# Reading an antibody interface with a replication initiator protein

The starting design is an antibody Fv modelled against the replication initiator protein A domain protein from Dialister.

Target sequence: MGGKARKPFPPWQSSRKDDGFNMLSNTLTHSEAFRCLSGKQKSLYLLCMQQLRAVMNPRKIYPSVDQVCRDDTFFLTFSTACNDGLYKVKSESTFRRDMAKLQEVGLIRCISNGKNRRIKSVYQMSSGWQAYKLENTLAK

Starting design: VH: QVQLVQSGAEVKKPGASVKVSCKASGYTFTALPIHWVRQAPGQGLEWMGYINPQTGTTKYNEKFKGKATMTSDTSASTAYMELSSLRSDDTAVYYCARGAISNNALDYWGQGTTVTVSS VL: DIVMTQSPSTLSASVGDRVTITCKASQSVDNFLAWYQQKPGKAPKLLISDATKLASGVPSRFSGSGSGTEFTLTISSLQPDDFATYFCQQSDLSLSTFGQGTKLEIK

Binder residues carry H: for the heavy chain or L: for the light chain, and target residues have no prefix. Numbering runs sequentially along each chain.

CDR-H1 lies against a target helix at Ser127, Gly128, Gln130 and Ala131, while CDR-H3 reaches Glu104 and Arg109. The light chain covers the strand from Cys110 to Ser112 and the loop residue Asn113. All structures and binding changes here are computed predictions, not laboratory measurements.

## H:Ser102 to Arg and L:Asp30 to Leu

Q: H:Ser102 in CDR-H3 rests on Glu104, and L:Asp30 in CDR-L1 on Asn113. What happens when they become arginine and leucine?

A: Predicted binding is far weaker, so the start remains the working design. The variant has no reliable pose, leaving no contacts to show which swap is responsible.

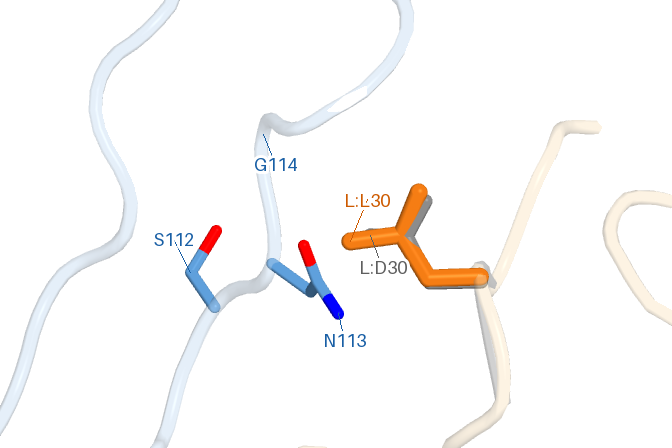
L:Asp30 to Leu laid onto the earlier pose, with the old side chain gray, the new one orange and target residues Ser112, Asn113 and Gly114 blue. Each close-up shows one of several predicted models, with close polar atoms joined by dashes; some don't hold up in repeat predictions, and the text doesn't count them.

## L:Phe32 to Leu

Q: L:Phe32 in CDR-L1 lies across Cys110, Ile111, Ser112 and Asn113. How does a smaller leucine fare?

A: The swap is predicted to strengthen binding and joins the working design. Leucine touches only Ser112, but L:Asn31 gains a hydrogen bond to Asn113 and L:Ser28 meets Arg117, while H:Ile101 leaves Tyr132. Removing the rigid ring may let neighbouring loop residues settle against the target.

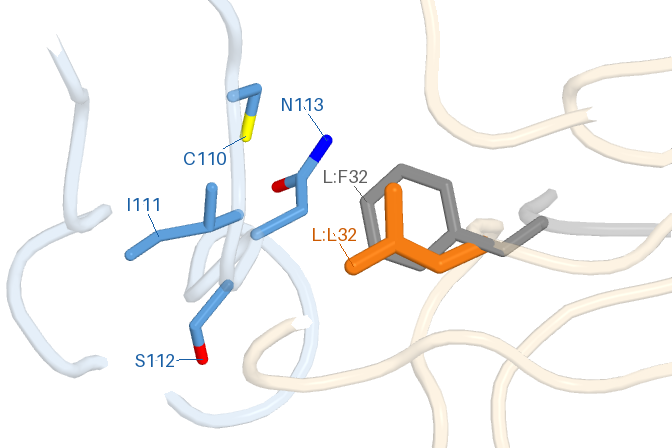
L:Phe32 to Leu beside Cys110, Ile111, Ser112 and Asn113.

## L:Asp92 to Gln

Q: L:Asp92 in CDR-L3 forms a hydrogen bond with Ser112 and a salt bridge with Arg117. What does neutral glutamine do?

A: Predicted binding is stronger, and the swap is kept. Glutamine packs against Ser112 without the salt bridge. L:Ser28 leaves Arg117, and H:Gln54 gains a hydrogen bond to Gln130. Stripping water from a charged group is costly, perhaps more so here than the bridge repays.

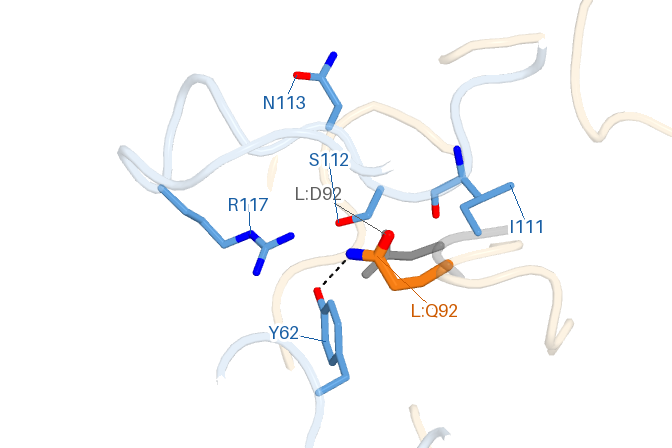
L:Asp92 to Gln near Ser112, Asn113 and Arg117.

## H:Thr30 to Tyr and H:Ser102 to Thr

Q: H:Thr30 in CDR-H1 grazes Ser127 and Gln130, while H:Ser102 sits against Glu104. What follows from tyrosine at the first and threonine at the second?

A: The pair is predicted to weaken binding greatly and is dropped. No dependable pose emerges. Either the large ring or threonine's extra methyl could crowd its site, but their effects cannot be separated.

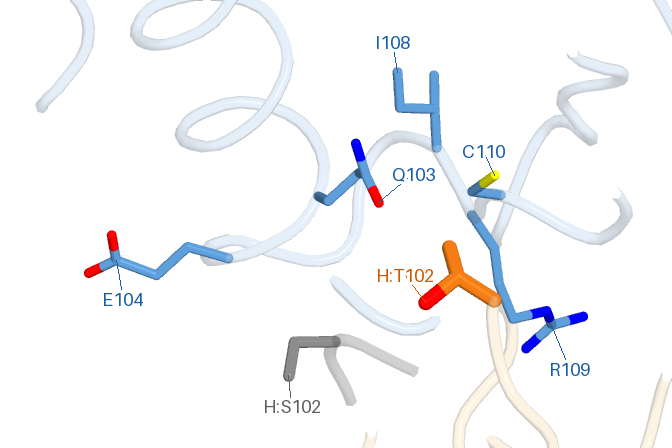
H:Ser102 to Thr laid onto the earlier pose, near Gln103, Glu104 and Arg109.

## H:Thr28 to Gln

Q: H:Thr28 in CDR-H1 leans on Gln130 and hydrogen-bonds to its backbone. Does a longer glutamine matter?

A: Predicted binding is about the same, so threonine stays. Glutamine keeps the packing but loses the hydrogen bond, which suggests that this bond adds little.

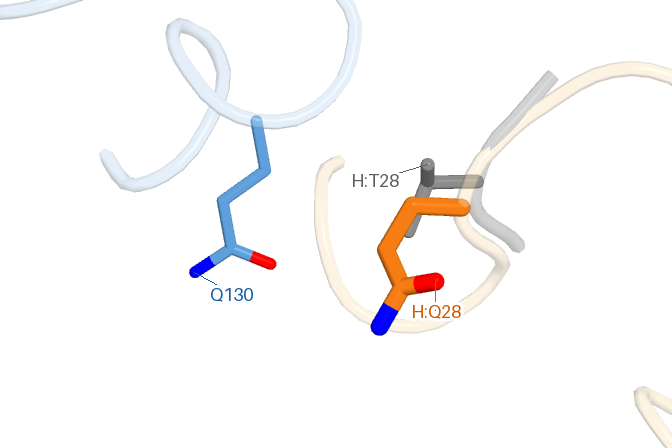
H:Thr28 to Gln beside Gln130.

## H:Lys59 to Glu and L:Leu93 to Asp

Q: H:Lys59 in CDR-H2 skims Gln67. L:Leu93 in CDR-L3 contacts Ile111 and Ser112 and shares a backbone hydrogen bond with Ile111. What if both turn acidic?

A: Predicted binding is weaker, and neither swap is kept. Glutamate only brushes Arg70, while aspartate retains the backbone bond but loses leucine's packing. H:Asn104 also loses contacts with Arg109 and Cys110, and H:Gln54 its bond to Gln130. A charge beside nonpolar Ile111 is a plausible cause, though the glutamate may contribute.

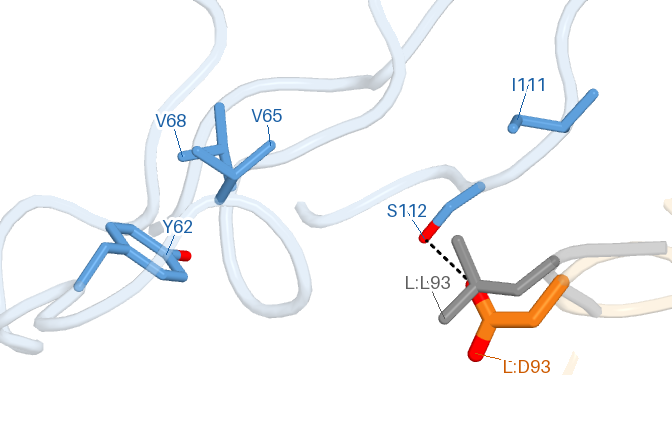
L:Leu93 to Asp near Val65, Val68, Ile111 and Ser112.

## H:Thr28 to Pro and H:Gly99 to Met

Q: H:Thr28 touches Gln130 and bonds to its backbone, whereas H:Gly99 in CDR-H3 makes no lasting target contact. How do proline and methionine compare?

A: Together they are predicted to strengthen binding, and both enter the working design. Proline sits on Gln130 and Ala131, and methionine on Arg109. New hydrogen bonds link H:Ser102 to the Glu104 backbone and the H:Asn103 backbone to Arg109. H:Gln54 gains packing on Ser127, while H:Ala31 leaves Ala131. Both swaps add nonpolar contact and may steady their loops, so neither earns sole credit.

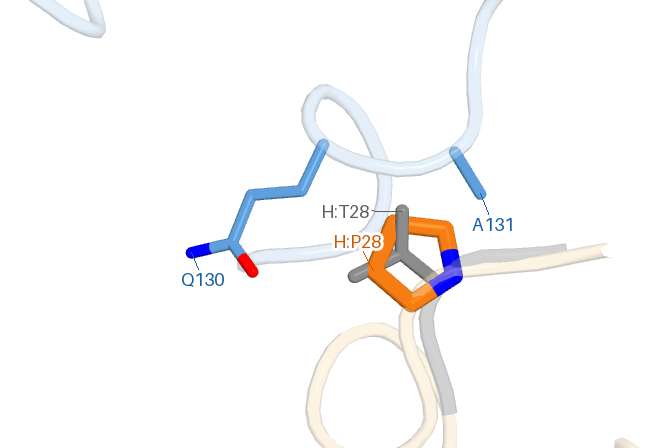
H:Thr28 to Pro beside Gln130 and Ala131.

## H:Ala31 to Ser

Q: H:Ala31 in CDR-H1 hydrogen-bonds through its backbone to Ser127 and Gly128. What does serine's hydroxyl change?

A: Predicted binding holds level, and alanine remains. Serine keeps both bonds and touches Gln130, but H:Gln54 loses its contacts with Ser127 and Gln130. The gain and losses may cancel.

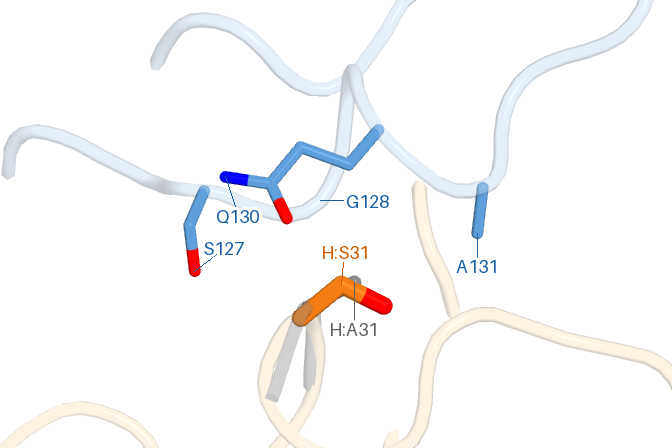
H:Ala31 to Ser near Ser127, Gly128 and Gln130.

## H:Met99 to Tyr

Q: H:Met99 lies against Arg109. How does aromatic tyrosine fare in its place?

A: Predicted binding is far weaker, so methionine stays. The variant cannot be placed with confidence. Tyrosine often stacks on arginine, but this site probably has room for a flexible chain and not for a broad, rigid ring.

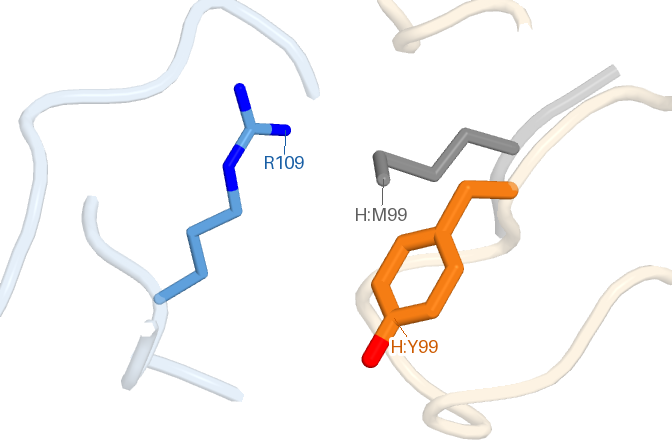
H:Met99 to Tyr beside Arg109.

## H:Gln54 to Ser

Q: H:Gln54 in CDR-H2 touches Ser127 and hydrogen-bonds to Gln130. What comes of shortening it to serine?

A: Little changes in predicted binding, and glutamine is retained. Serine only just reaches Ser127, so the longer side chain's contacts appear dispensable.

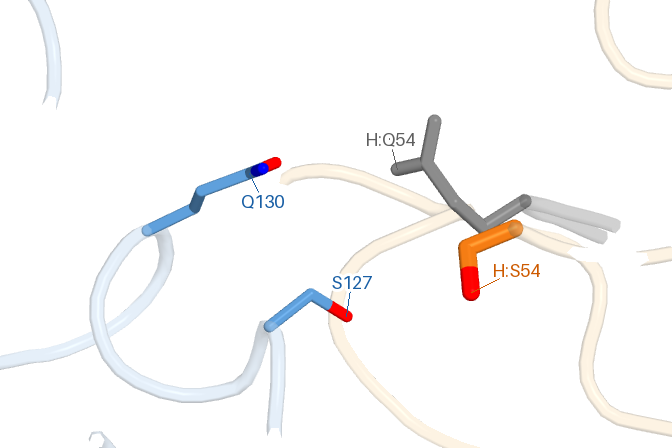
H:Gln54 to Ser near Ser127 and Gln130.

## L:Ser94 to Gly

Q: L:Ser94 in CDR-L3 lightly brushes Ile111 and Gln124. What if glycine removes its side chain?

A: Predicted binding is essentially unchanged, and serine stays. Glycine makes no consistent target contact, and there is probably little to lose here.

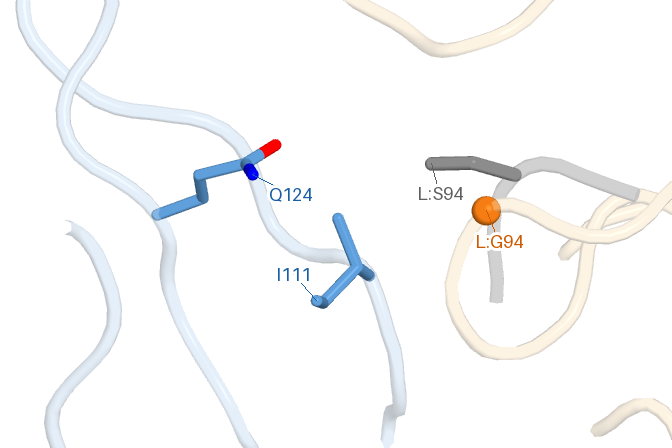
L:Ser94 to Gly near Ile111 and Gln124.

## H:Ala100 to Trp and H:Asn104 to Phe

Q: In CDR-H3, the H:Ala100 backbone hydrogen-bonds to Arg109, while H:Asn104 rests on Arg109 and bonds to the Cys110 backbone. What do two aromatic replacements do?

A: They are predicted to weaken binding sharply and are discarded. Tryptophan merely grazes Arg109, Asn136 and Ala139, and phenylalanine packs against Arg109 and Ile111. Both hydrogen bonds vanish, and H:Pro28, H:Leu32 and H:Gln54 lose packing along the helix. The added bulk may displace the heavy chain, though each ring's share is unknown.

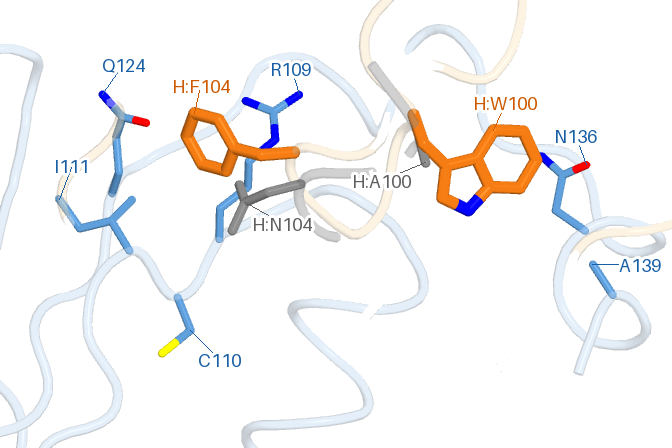
H:Ala100 to Trp and H:Asn104 to Phe near Arg109, Cys110, Ile111 and Asn136.

## L:Leu93 to Phe

Q: L:Leu93 now touches Val68, Ile111 and Ser112 and bonds to the Ile111 backbone. How does a larger nonpolar side chain compare?

A: Predicted binding is similar, so leucine remains. Phenylalanine keeps the bond and the strand packing, trading Val68 for Val65 and Val122. L:Gln92 loses packing on Ser112, and H:Ser102 its bond to Glu104. This nonpolar patch seems to accept either shape.

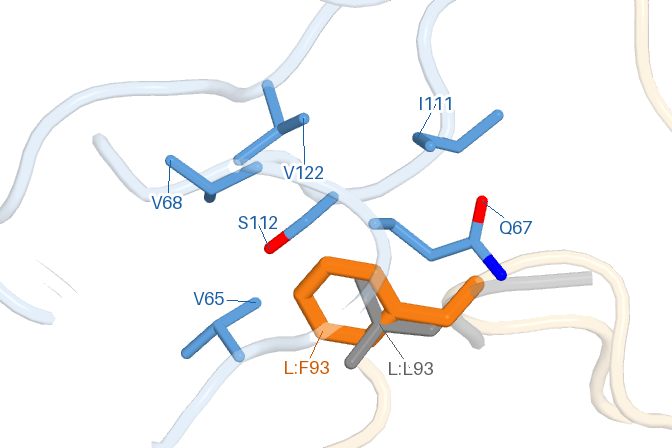
L:Leu93 to Phe among Val65, Val68, Ile111 and Val122.

## H:Ile101 to Val and L:Leu32 to Phe

Q: H:Ile101 in CDR-H3 meets Ala131, and L:Leu32 meets Ile111 and Ser112. What happens when the first shrinks and the second regains its ring?

A: Predicted binding is weaker, leaving the working design as it is. Valine touches Ala131 and Tyr132, and phenylalanine again spans Cys110 to Asn113. However, L:Asn31 loses its bond to Asn113, H:Gln54 its bond to Gln130, and L:Gln92 its packing on Ser112. The earlier single swap points to the ring as a likely cause, but valine is untested alone.

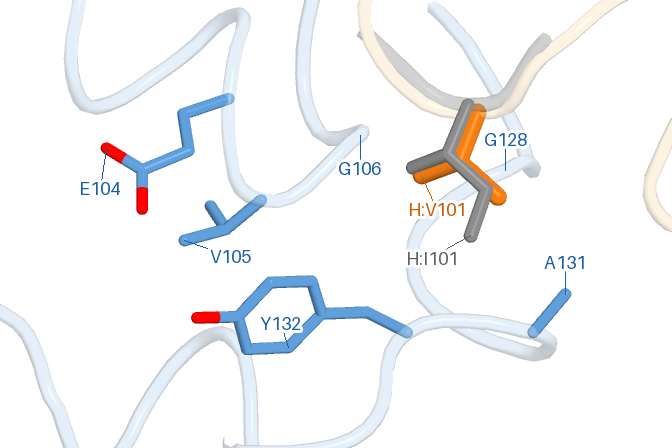
H:Ile101 to Val near Gly128, Ala131 and Tyr132.

## L:Gln92 to Leu and L:Ser94 to Gly

Q: L:Gln92 packs against and hydrogen-bonds to Ser112, while L:Ser94 skims Ile111 and Gln124. What do leucine and glycine bring?

A: Predicted binding stays about level, and neither is adopted. Leucine keeps the packing without the bond, and glycine grazes Ile111. L:Ser28 regains Arg117, while H:Ser102 loses its bond to Glu104. Glutamine's advantage over aspartate may therefore lie in neutral packing more than hydrogen bonding.

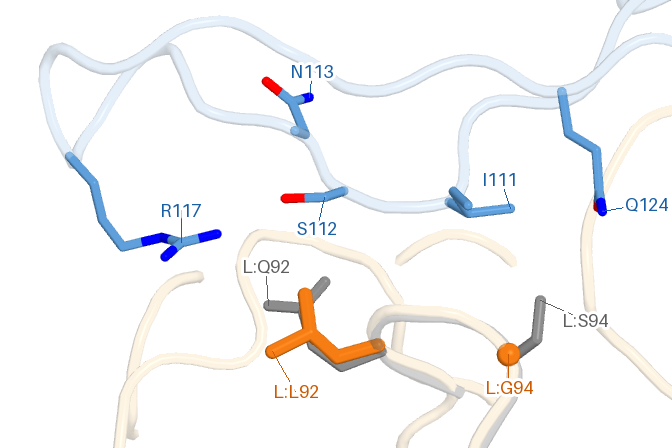
L:Gln92 to Leu and L:Ser94 to Gly near Ile111, Ser112, Arg117 and Gln124.

## H:Ser102 to Gln

Q: H:Ser102 touches Glu104 and hydrogen-bonds to its backbone. What is the effect of a longer glutamine?

A: Predicted binding hardly moves, and serine is kept. Glutamine packs against Glu104 without the bond, so neither that bond nor a small side chain seems essential.

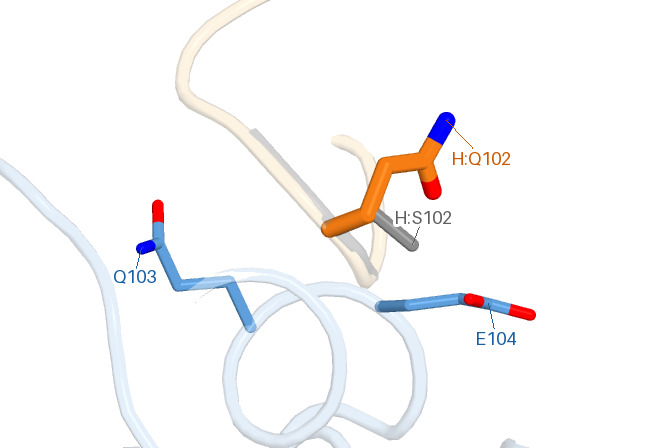
H:Ser102 to Gln beside Gln103 and Glu104.

## The resulting design

The best design carries L:Phe32 to Leu, L:Asp92 to Gln, H:Thr28 to Pro and H:Gly99 to Met. Its predicted binding is far stronger than the start's, and its interface is modelled with confidence.

Final design: VH: QVQLVQSGAEVKKPGASVKVSCKASGYPFTALPIHWVRQAPGQGLEWMGYINPQTGTTKYNEKFKGKATMTSDTSASTAYMELSSLRSDDTAVYYCARMAISNNALDYWGQGTTVTVSS VL: DIVMTQSPSTLSASVGDRVTITCKASQSVDNLLAWYQQKPGKAPKLLISDATKLASGVPSRFSGSGSGTEFTLTISSLQPDDFATYFCQQSQLSLSTFGQGTKLEIK

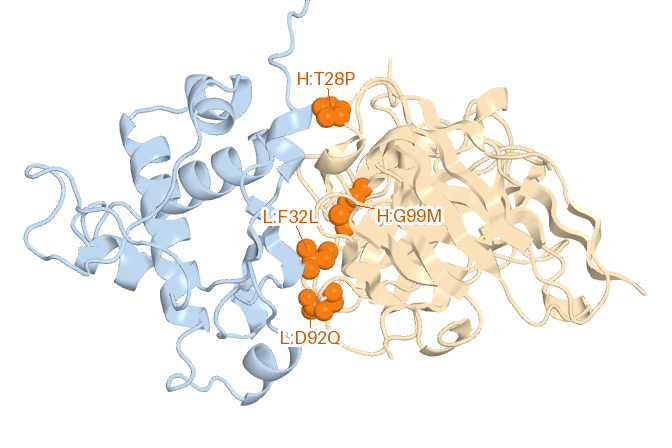
The whole final complex, with the target pale blue, the binder pale orange and side chains that differ from the start as orange spheres.

## What this target wants from a binder

Along the target strand, the predictions favor leucine over phenylalanine at L:32 and an uncharged glutamine or leucine at L:92. Nonpolar leucine or phenylalanine suits L:93, whose backbone pairs with Ile111. Nearby, polar L:Asp30 and L:Asn31 hold Asn113, and the aspartate also forms a salt bridge with Arg117.

In the heavy chain, they favor surrounding Arg109 with flexible H:Met99, polar H:Asn104 and the backbones of H:Ala100 and H:Asn103. The helix is held by compact H:Pro28, favored together with the methionine, and by H:Leu32, H:Ile101 and the H:Ala31 backbone. H:54 and L:94 tolerate smaller residues, and H:102 accepts serine or glutamine.

The predictions argue against tyrosine at H:99 and aspartate at L:92. They also disfavor aromatics at H:100 and H:104, acids at H:59 and L:93, H:Arg102 with L:Leu30, and H:Thr102 with H:Tyr30, although each of these is tested only as a pair. Overall, they favor side chains that fit without disturbing their neighbours over those that simply touch more of the target.